# Designing a helical minibinder for a cysteine desulfidase

How does a small protein grip a surface crowded with negative charge? Carboxylates are well solvated, so a binder that covers them must replace the water it displaces while also fitting the nonpolar groups between them. The target here is L-cysteine desulfidase from Mucilaginibacter, possibly a single domain of it. Every complex described is a model, and every binding outcome is a prediction rather than a measurement.

Target sequence: MTLEDFVNVIDDVDEDMIIFQKDNLSIGAEVALFDGEDNVNGVLIKNGVRYVYLLEVFIAKEFINDYVNSLAVKPGSAEIALRLFQYAINDA

Starting binder, 78 residues: VDEDEEIYREFKALAERLLREADPEDRREVLKLDKRFNAFYGRQKRQGRSARKKKKTIKILRFHLNLLEGIYRRHASQ

A model of the two together, with the target as the first chain:
Amino acid sequence: MTLEDFVNVIDDVDEDMIIFQKDNLSIGAEVALFDGEDNVNGVLIKNGVRYVYLLEVFIAKEFINDYVNSLAVKPGSAEIALRLFQYAINDA
Amino acid sequence: VDEDEEIYREFKALAERLLREADPEDRREVLKLDKRFNAFYGRQKRQGRSARKKKKTIKILRFHLNLLEGIYRRHASQ
């Protein structure tokens, strides 16, 4: 699942989950959702795969709603995903 | 003493220490985590509490504390 795929299904995601990315944080990295249990410094190992903490789902939902509602025309899912990623990295 | 309140106090004490002692880059990361921790903790306090939901809350609070402790270890090893 990409971050863009997550944006498209975000309304169905459990808001108590946390967004992680495979191997490193980048716009194109694979996204996975975990509760964050047993992480070490924001890193989870699941079946030998390394996942790095990006952002909490409930924060992502709030950000996307605020971002989309600030615009006259709803942006595409790729543009939303990019802005969400930039927000997660910069907290701005 | 409730476990969630204990974690909250531990998080805040460590964050305050890091904001006094860490370099500017680590302080910025601490502020980012503190903002996210406060958002989560405040949200959970406004919601009703079942035993199952409280267990889930504790896991997420410990997640945030573990992240902050990682920053501390990086700072302390310099």

The site includes two acidic target loops, Asp14 to Asp16 and Asp35 to Gly42. It also takes in strand residues Ile18, Phe20, Tyr53 and Glu56, helical Phe58 and Ile59, and the C-terminus around Asp91. The binder meets it with helices 2 and 3. Each round changes the best binder so far, called the parent sequence, and is judged against it.

## The two helices and their flanks

Round 1. Applied to the starting binder, Arg28→Phe/Lys35→Arg/Arg49→Leu/Leu67→Met is predicted to benefit binding. On helix 2, Phe28 makes new contact with the target's Asn90 and Asp91, and Arg35 inherits the salt bridge to Asp91. On helix 3, flexible Met67 keeps leucine's contacts with target Asn41 and Tyr53 and adds Gly42. Binder loop position 49 has no lasting contact either way. The added packing may help, though no change can be credited alone. All four enter the parent sequence.

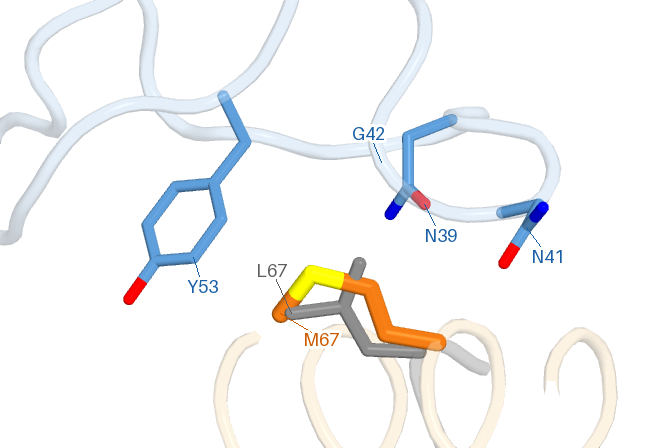
Leu67→Met beside target Asn39, Asn41, Gly42 and Tyr53, with the old side chain gray, the new one orange and target residues blue. Each close-up shows one of several predicted models, with close polar atoms joined by dashes; the description keeps to bonds found in a majority of the models.

Round 2. After Phe40→Leu/Lys56→Ile, predicted affinity is much lower, and no reliable complex emerges. In the parent, Phe40 on helix 2 lies against target Phe58, while Lys56 on helix 3 pairs with target Asp16. Losing either the aromatic ring or the charge could be responsible.

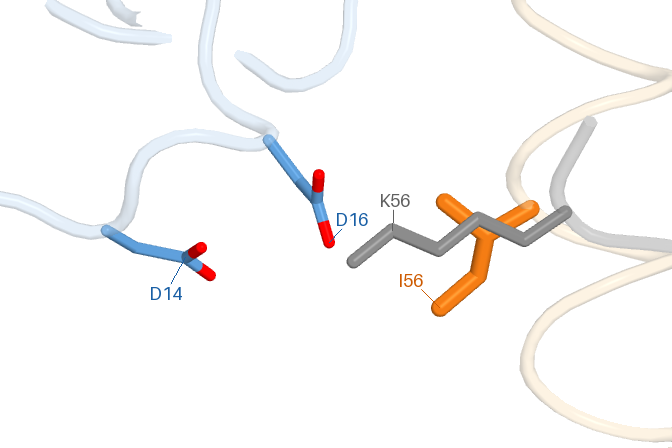
Lys56→Ile, overlaid on the parent's pose, near target Asp14 and Asp16.

Round 3. Arg35→Leu likely makes a far looser binder than the parent, with no dependable binding mode. Leucine cannot replace arginine's salt bridge to target Asp91. Since lysine also forms that bridge, positive charge seems to be what matters here.

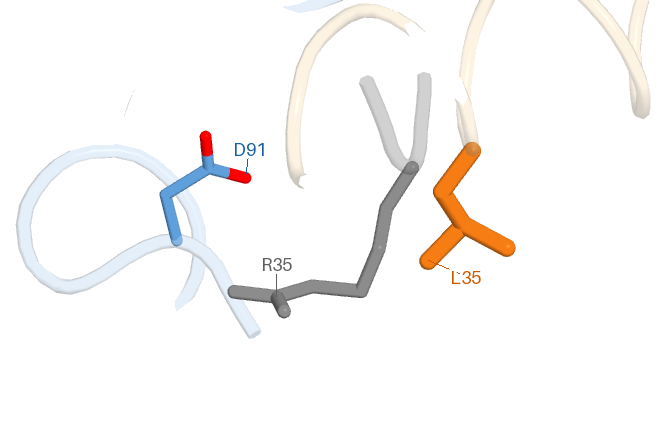
Arg35→Leu near target Asp91.

Round 4. Leu33→Thr/Ile60→Phe/Phe63→Val/Met67→Lys appears strongly detrimental to predicted binding, leaving the placement uncertain. The binder's Leu33 and Ile60 only graze the target, but its Phe63 rests on target Ile18, Phe20, Asn39 and Tyr53. Shrinking that ring and putting a charge at neighboring position 67 plausibly spoils a largely nonpolar contact, although the four effects cannot be separated.

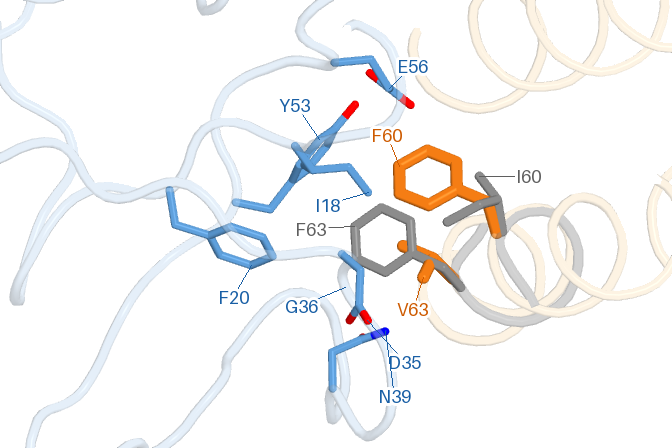
Phe63→Val and Ile60→Phe, overlaid on the parent's pose, near target Ile18, Phe20, Asp35 and Tyr53.

Round 5. Applied to the parent, Lys32→Asn/Leu33→Glu/Lys56→His/Ile71→Phe is predicted to harm binding severely, and the model settles on no clear arrangement. The binder gives up Lys32, which hydrogen-bonds to the backbone of target Ala88, and Lys56, the partner of target Asp16. Its positions 33 and 71 had little or no contact. Removing two positive charges and adding a negative one probably suits this acidic surface poorly.

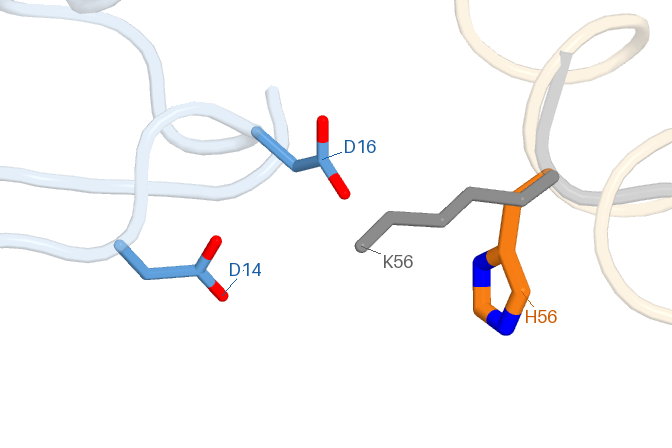
Lys56→His, overlaid on the parent's pose, near target Asp14 and Asp16.

## Around the target's Tyr53 and C-terminus

Round 6. After Phe63→Tyr/Met67→Val, modeled affinity is lower. The binder shifts, and its Tyr63 leaves target Ile18 and Phe20 for Asn41, Gly42 and Tyr53, the surface methionine had covered. The shorter Val67 loses steady contact. New salt bridges elsewhere apparently fail to compensate.

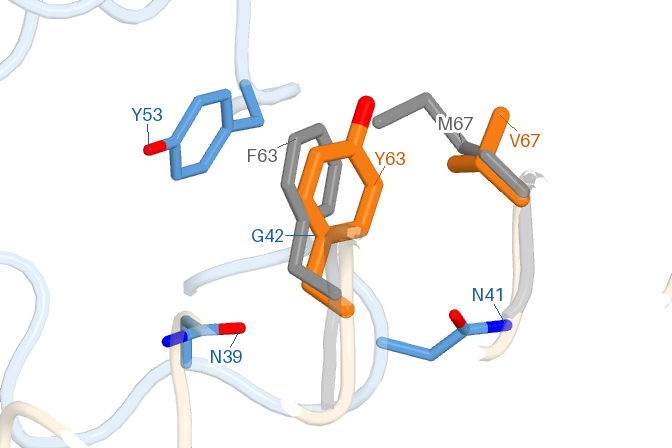
Phe63→Tyr/Met67→Val, with the parent overlaid on the new pose, near target Asn39, Asn41, Gly42 and Tyr53.

Round 7. Phe63→Asn likely loosens binding greatly, and no credible complex forms. This single change tests the ring directly: a small polar amide is presumably a poor cover for the target's Ile18, Phe20 and Tyr53.

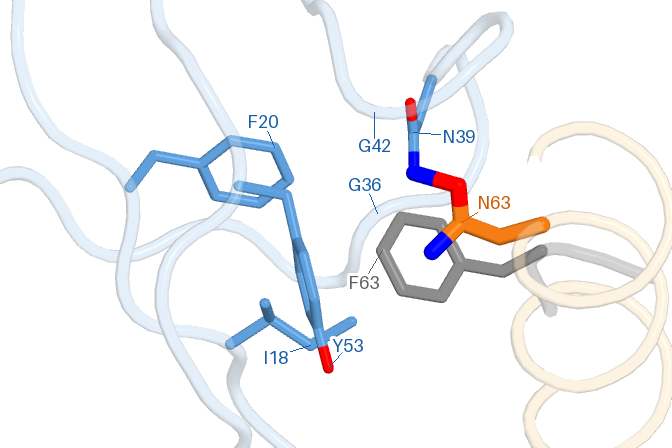
Phe63→Asn near target Ile18, Phe20, Asn39 and Tyr53.

Round 8. Arg36→Leu appears very damaging to predicted binding, with no trustworthy placement. From helix 2, arginine hydrogen-bonds to target Tyr53 and the backbones of Leu54 and Ala88, while lying against Leu55, Glu56 and Ile59. Leucine offers nonpolar surface but lacks the reach and the hydrogen-bond donors this spot seems to need.

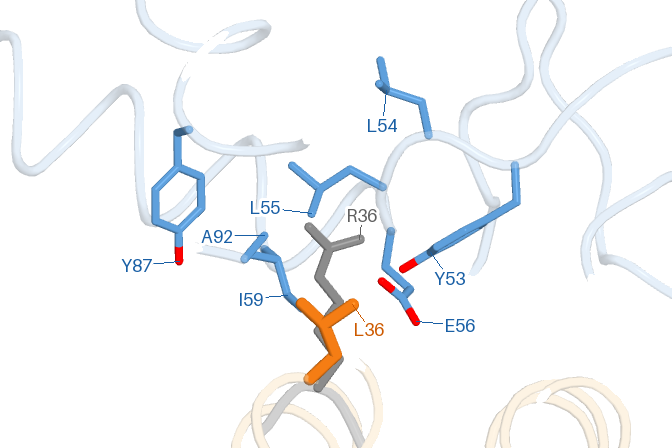
Arg36→Leu near target Tyr53, Leu54, Glu56 and Ile59.

Round 9. Applied to the parent, Lys32→His is predicted to weaken binding. Histidine trades lysine's contacts with target Ala88 and Asp91 for a backbone hydrogen bond to Tyr87 and packing against Tyr87 and Ala92. The binder moves, gaining some polar contacts but losing the links from its Arg35 to target Asp91 and its Arg36 to target Tyr53. A shorter, mostly neutral side chain may fit this acidic terminus less well.

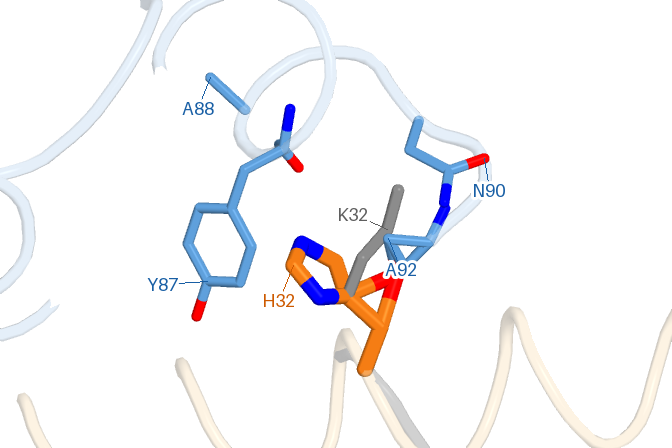
Lys32→His, with the parent overlaid on the new pose, near target Tyr87, Ala88 and Ala92.

Round 10. After Phe63→Tyr, expected affinity is much lower, and the binding mode is unresolved. The added hydroxyl may be hard to accommodate near target Ile18 and Phe20. In round 6, the smaller Val67 perhaps left the ring room to move, whereas here the binder's Met67 remains.

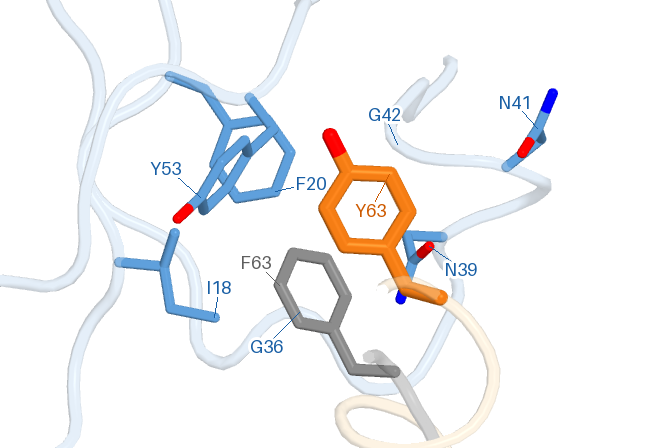
Phe63→Tyr near target Ile18, Phe20, Gly42 and Tyr53.

## Helix 3, target Glu56 and the adjoining loop

Round 11. His64→Val/Met67→Leu likely yields a much looser binder, with no well-defined complex. Valine cannot make histidine's hydrogen bond to target Glu56. Because the starting binder docks with Leu67, suspicion falls on position 64, though this pair does not isolate it.

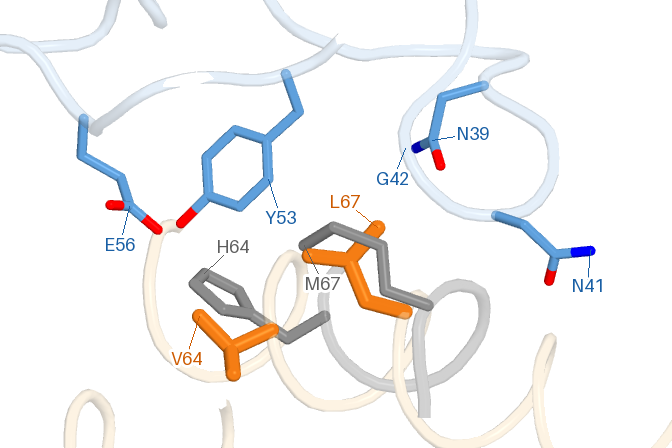
His64→Val/Met67→Leu near target Asn41, Gly42, Tyr53 and Glu56.

Round 12. His64→Tyr appears highly beneficial to predicted binding. Tyrosine keeps the hydrogen bond to target Glu56 and also packs against it. Elsewhere, the binder's Arg36 gains salt bridges to target Glu56 and Asp91, and its Gln44 bonds to target Asp16, while its Phe28 loses contact. A longer aromatic donor may seat both helices better. Tyr64 joins the parent sequence.

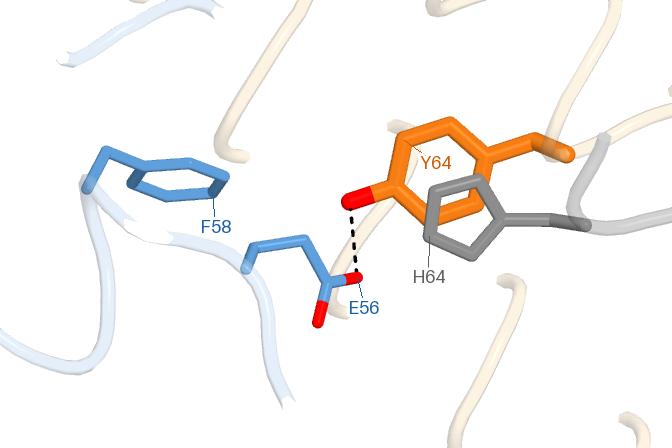
His64→Tyr beside target Glu56 and Phe58.

Round 13. Applied to this new parent, Ile71→Gln is predicted to impair binding greatly. Isoleucine merely brushes target Asn41, and glutamine has no steady partner, so local contacts do not explain the size of the drop. Farther away, the binder's Gln44, Gln47 and Lys53 lose links to target Glu15 and Asp16.

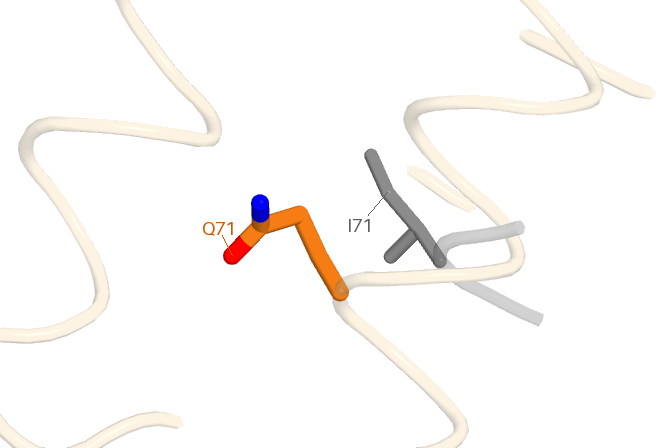
Ile71→Gln, with no target residue close enough to draw.

Round 14. After Lys59→Arg, computed affinity is much lower. Arginine keeps lysine's packing on target Asp35 and Glu37 and even adds salt bridges to both. However, the same links to target Glu15 and Asp16 disappear as in round 13. A local gain at one acidic loop may cost the fit at the other.

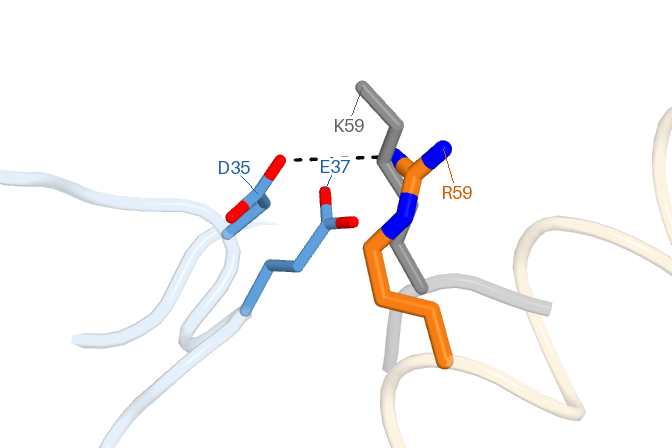
Lys59→Arg beside target Asp35 and Glu37.

Round 15. Gly70→Leu likely makes binding far looser. Leucine packs against target Asn41, which glycine scarcely reaches, but the binder shifts. Its Arg36 loses the bridges to target Glu56 and Asp91, and its Gln44 releases target Asp16. The added bulk may act as a wedge.

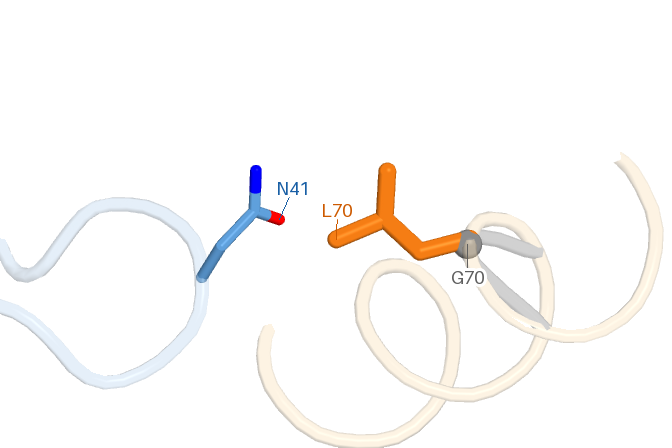
Gly70→Leu, with the parent overlaid on the new pose, beside target Asn41.

Round 16. Gln44→Arg/Lys59→Tyr/Phe63→Trp/Tyr64→Phe appears severely detrimental to predicted binding, giving no convincing complex. The binder loses the glutamine that bonds to target Asp16, the lysine beside target Asp35 and Glu37, and the hydroxyl facing target Glu56. Tryptophan may also crowd the target's Ile18 and Tyr53. Any of these could contribute.

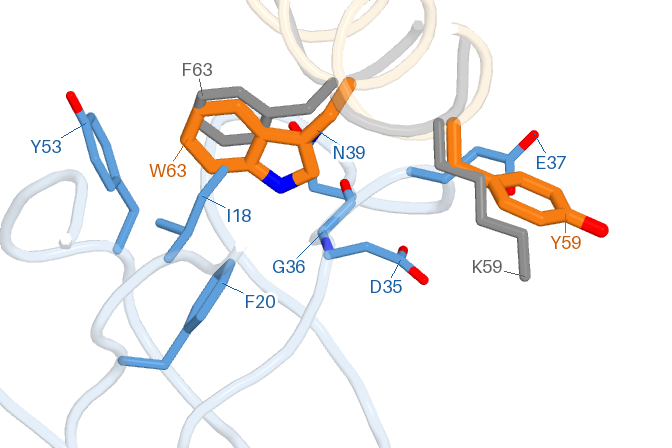
Phe63→Trp and Lys59→Tyr, overlaid on the parent's pose, near target Ile18, Asp35, Glu37 and Tyr53.

## Helix 2 against target Phe58 and Ile59

Round 17. Applied to the parent, Asp2→Ser/Ala39→Leu is predicted to improve binding. Binder position 2 sits in a loop without steady target contact. Leu39, like alanine, touches target Phe58 but offers more nonpolar surface, while the binder's Lys32 and Arg36 exchange contacts with target Asp91 for Ala92. Better packing is a plausible cause, though removing a negative charge could also help. Both changes are kept.

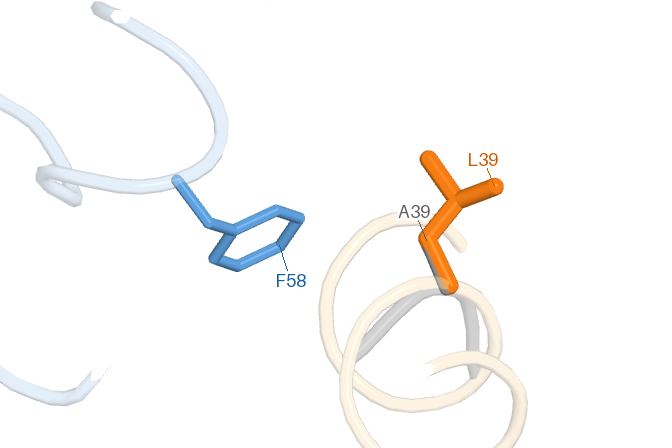
Ala39→Leu beside target Phe58.

Round 18. After Arg36→Lys, predicted affinity is higher. Lysine preserves the hydrogen bond to target Tyr53, the salt bridge to Glu56 and the packing on Ile59 and Ala92. These matching contacts do not explain the gain, although a slimmer charged tip might fit more easily. Lys36 is carried forward.

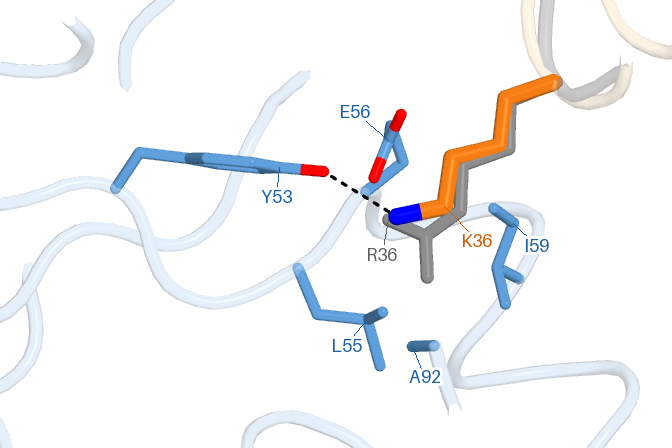
Arg36→Lys among target Tyr53, Glu56, Ile59 and Ala92.

Round 19. Lys36→Ala/Lys53→Tyr likely makes a much looser binder than the parent. Ala36 only skims target Glu56, Phe58 and Ile59, losing lysine's polar bonds. On helix 3, the binder's new tyrosine finds no lasting partner where lysine had bridged to target Glu15 and Asp16. Both losses probably matter, but their shares are unknown.

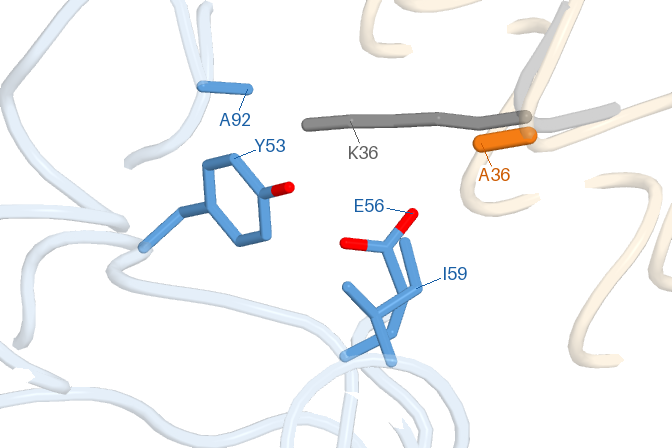
Lys36→Ala near target Tyr53, Glu56, Ile59 and Ala92.

## What this surface asks of a binder

The best design comes from round 18. It is predicted to bind far better than the starting binder, with a confidently modeled interface.

Final binder: VSEDEEIYREFKALAERLLREADPEDRFEVLKLDRKFNLFYGRQKRQGLSARKKKKTIKILRFYLNMLEGIYRRHASQ

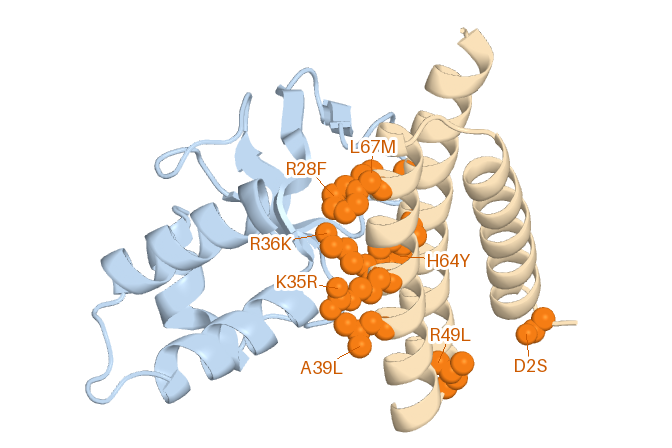
The whole final complex, with the target pale blue, the binder pale orange and side chains that differ from the start as orange spheres.

At the center, the predictions favor phenylalanine at binder position 63, against target Ile18 and Tyr53, with Met67 alongside. Target Glu56 is best served by the binder's Tyr64, an aromatic hydrogen-bond donor, and Lys36, a long positive side chain. The binder's Leu39 and Phe40 supply nonpolar cover for target Phe58.

Around the edge, the models favor positive charges and polar donors. The binder's Arg43, Gln44, Gln47, Lys53 and Lys56 engage the target's Asp14 to Asp16 loop, and its Lys59, Arg62 and Asn66 meet target Asp35 and Glu37. Near the target's C-terminus, binder Lys32 and a positive residue at 35 are worth keeping, although the latter has no steady contact in the final model.

The predictions argue against stripping these charges, replacing Phe63 with anything tried here, adding bulk at binder position 70, or swapping Ile71 for glutamine. They also warn against judging a change by its own contacts: arginine at binder position 59 gains salt bridges, yet the modeled complex as a whole fares much worse.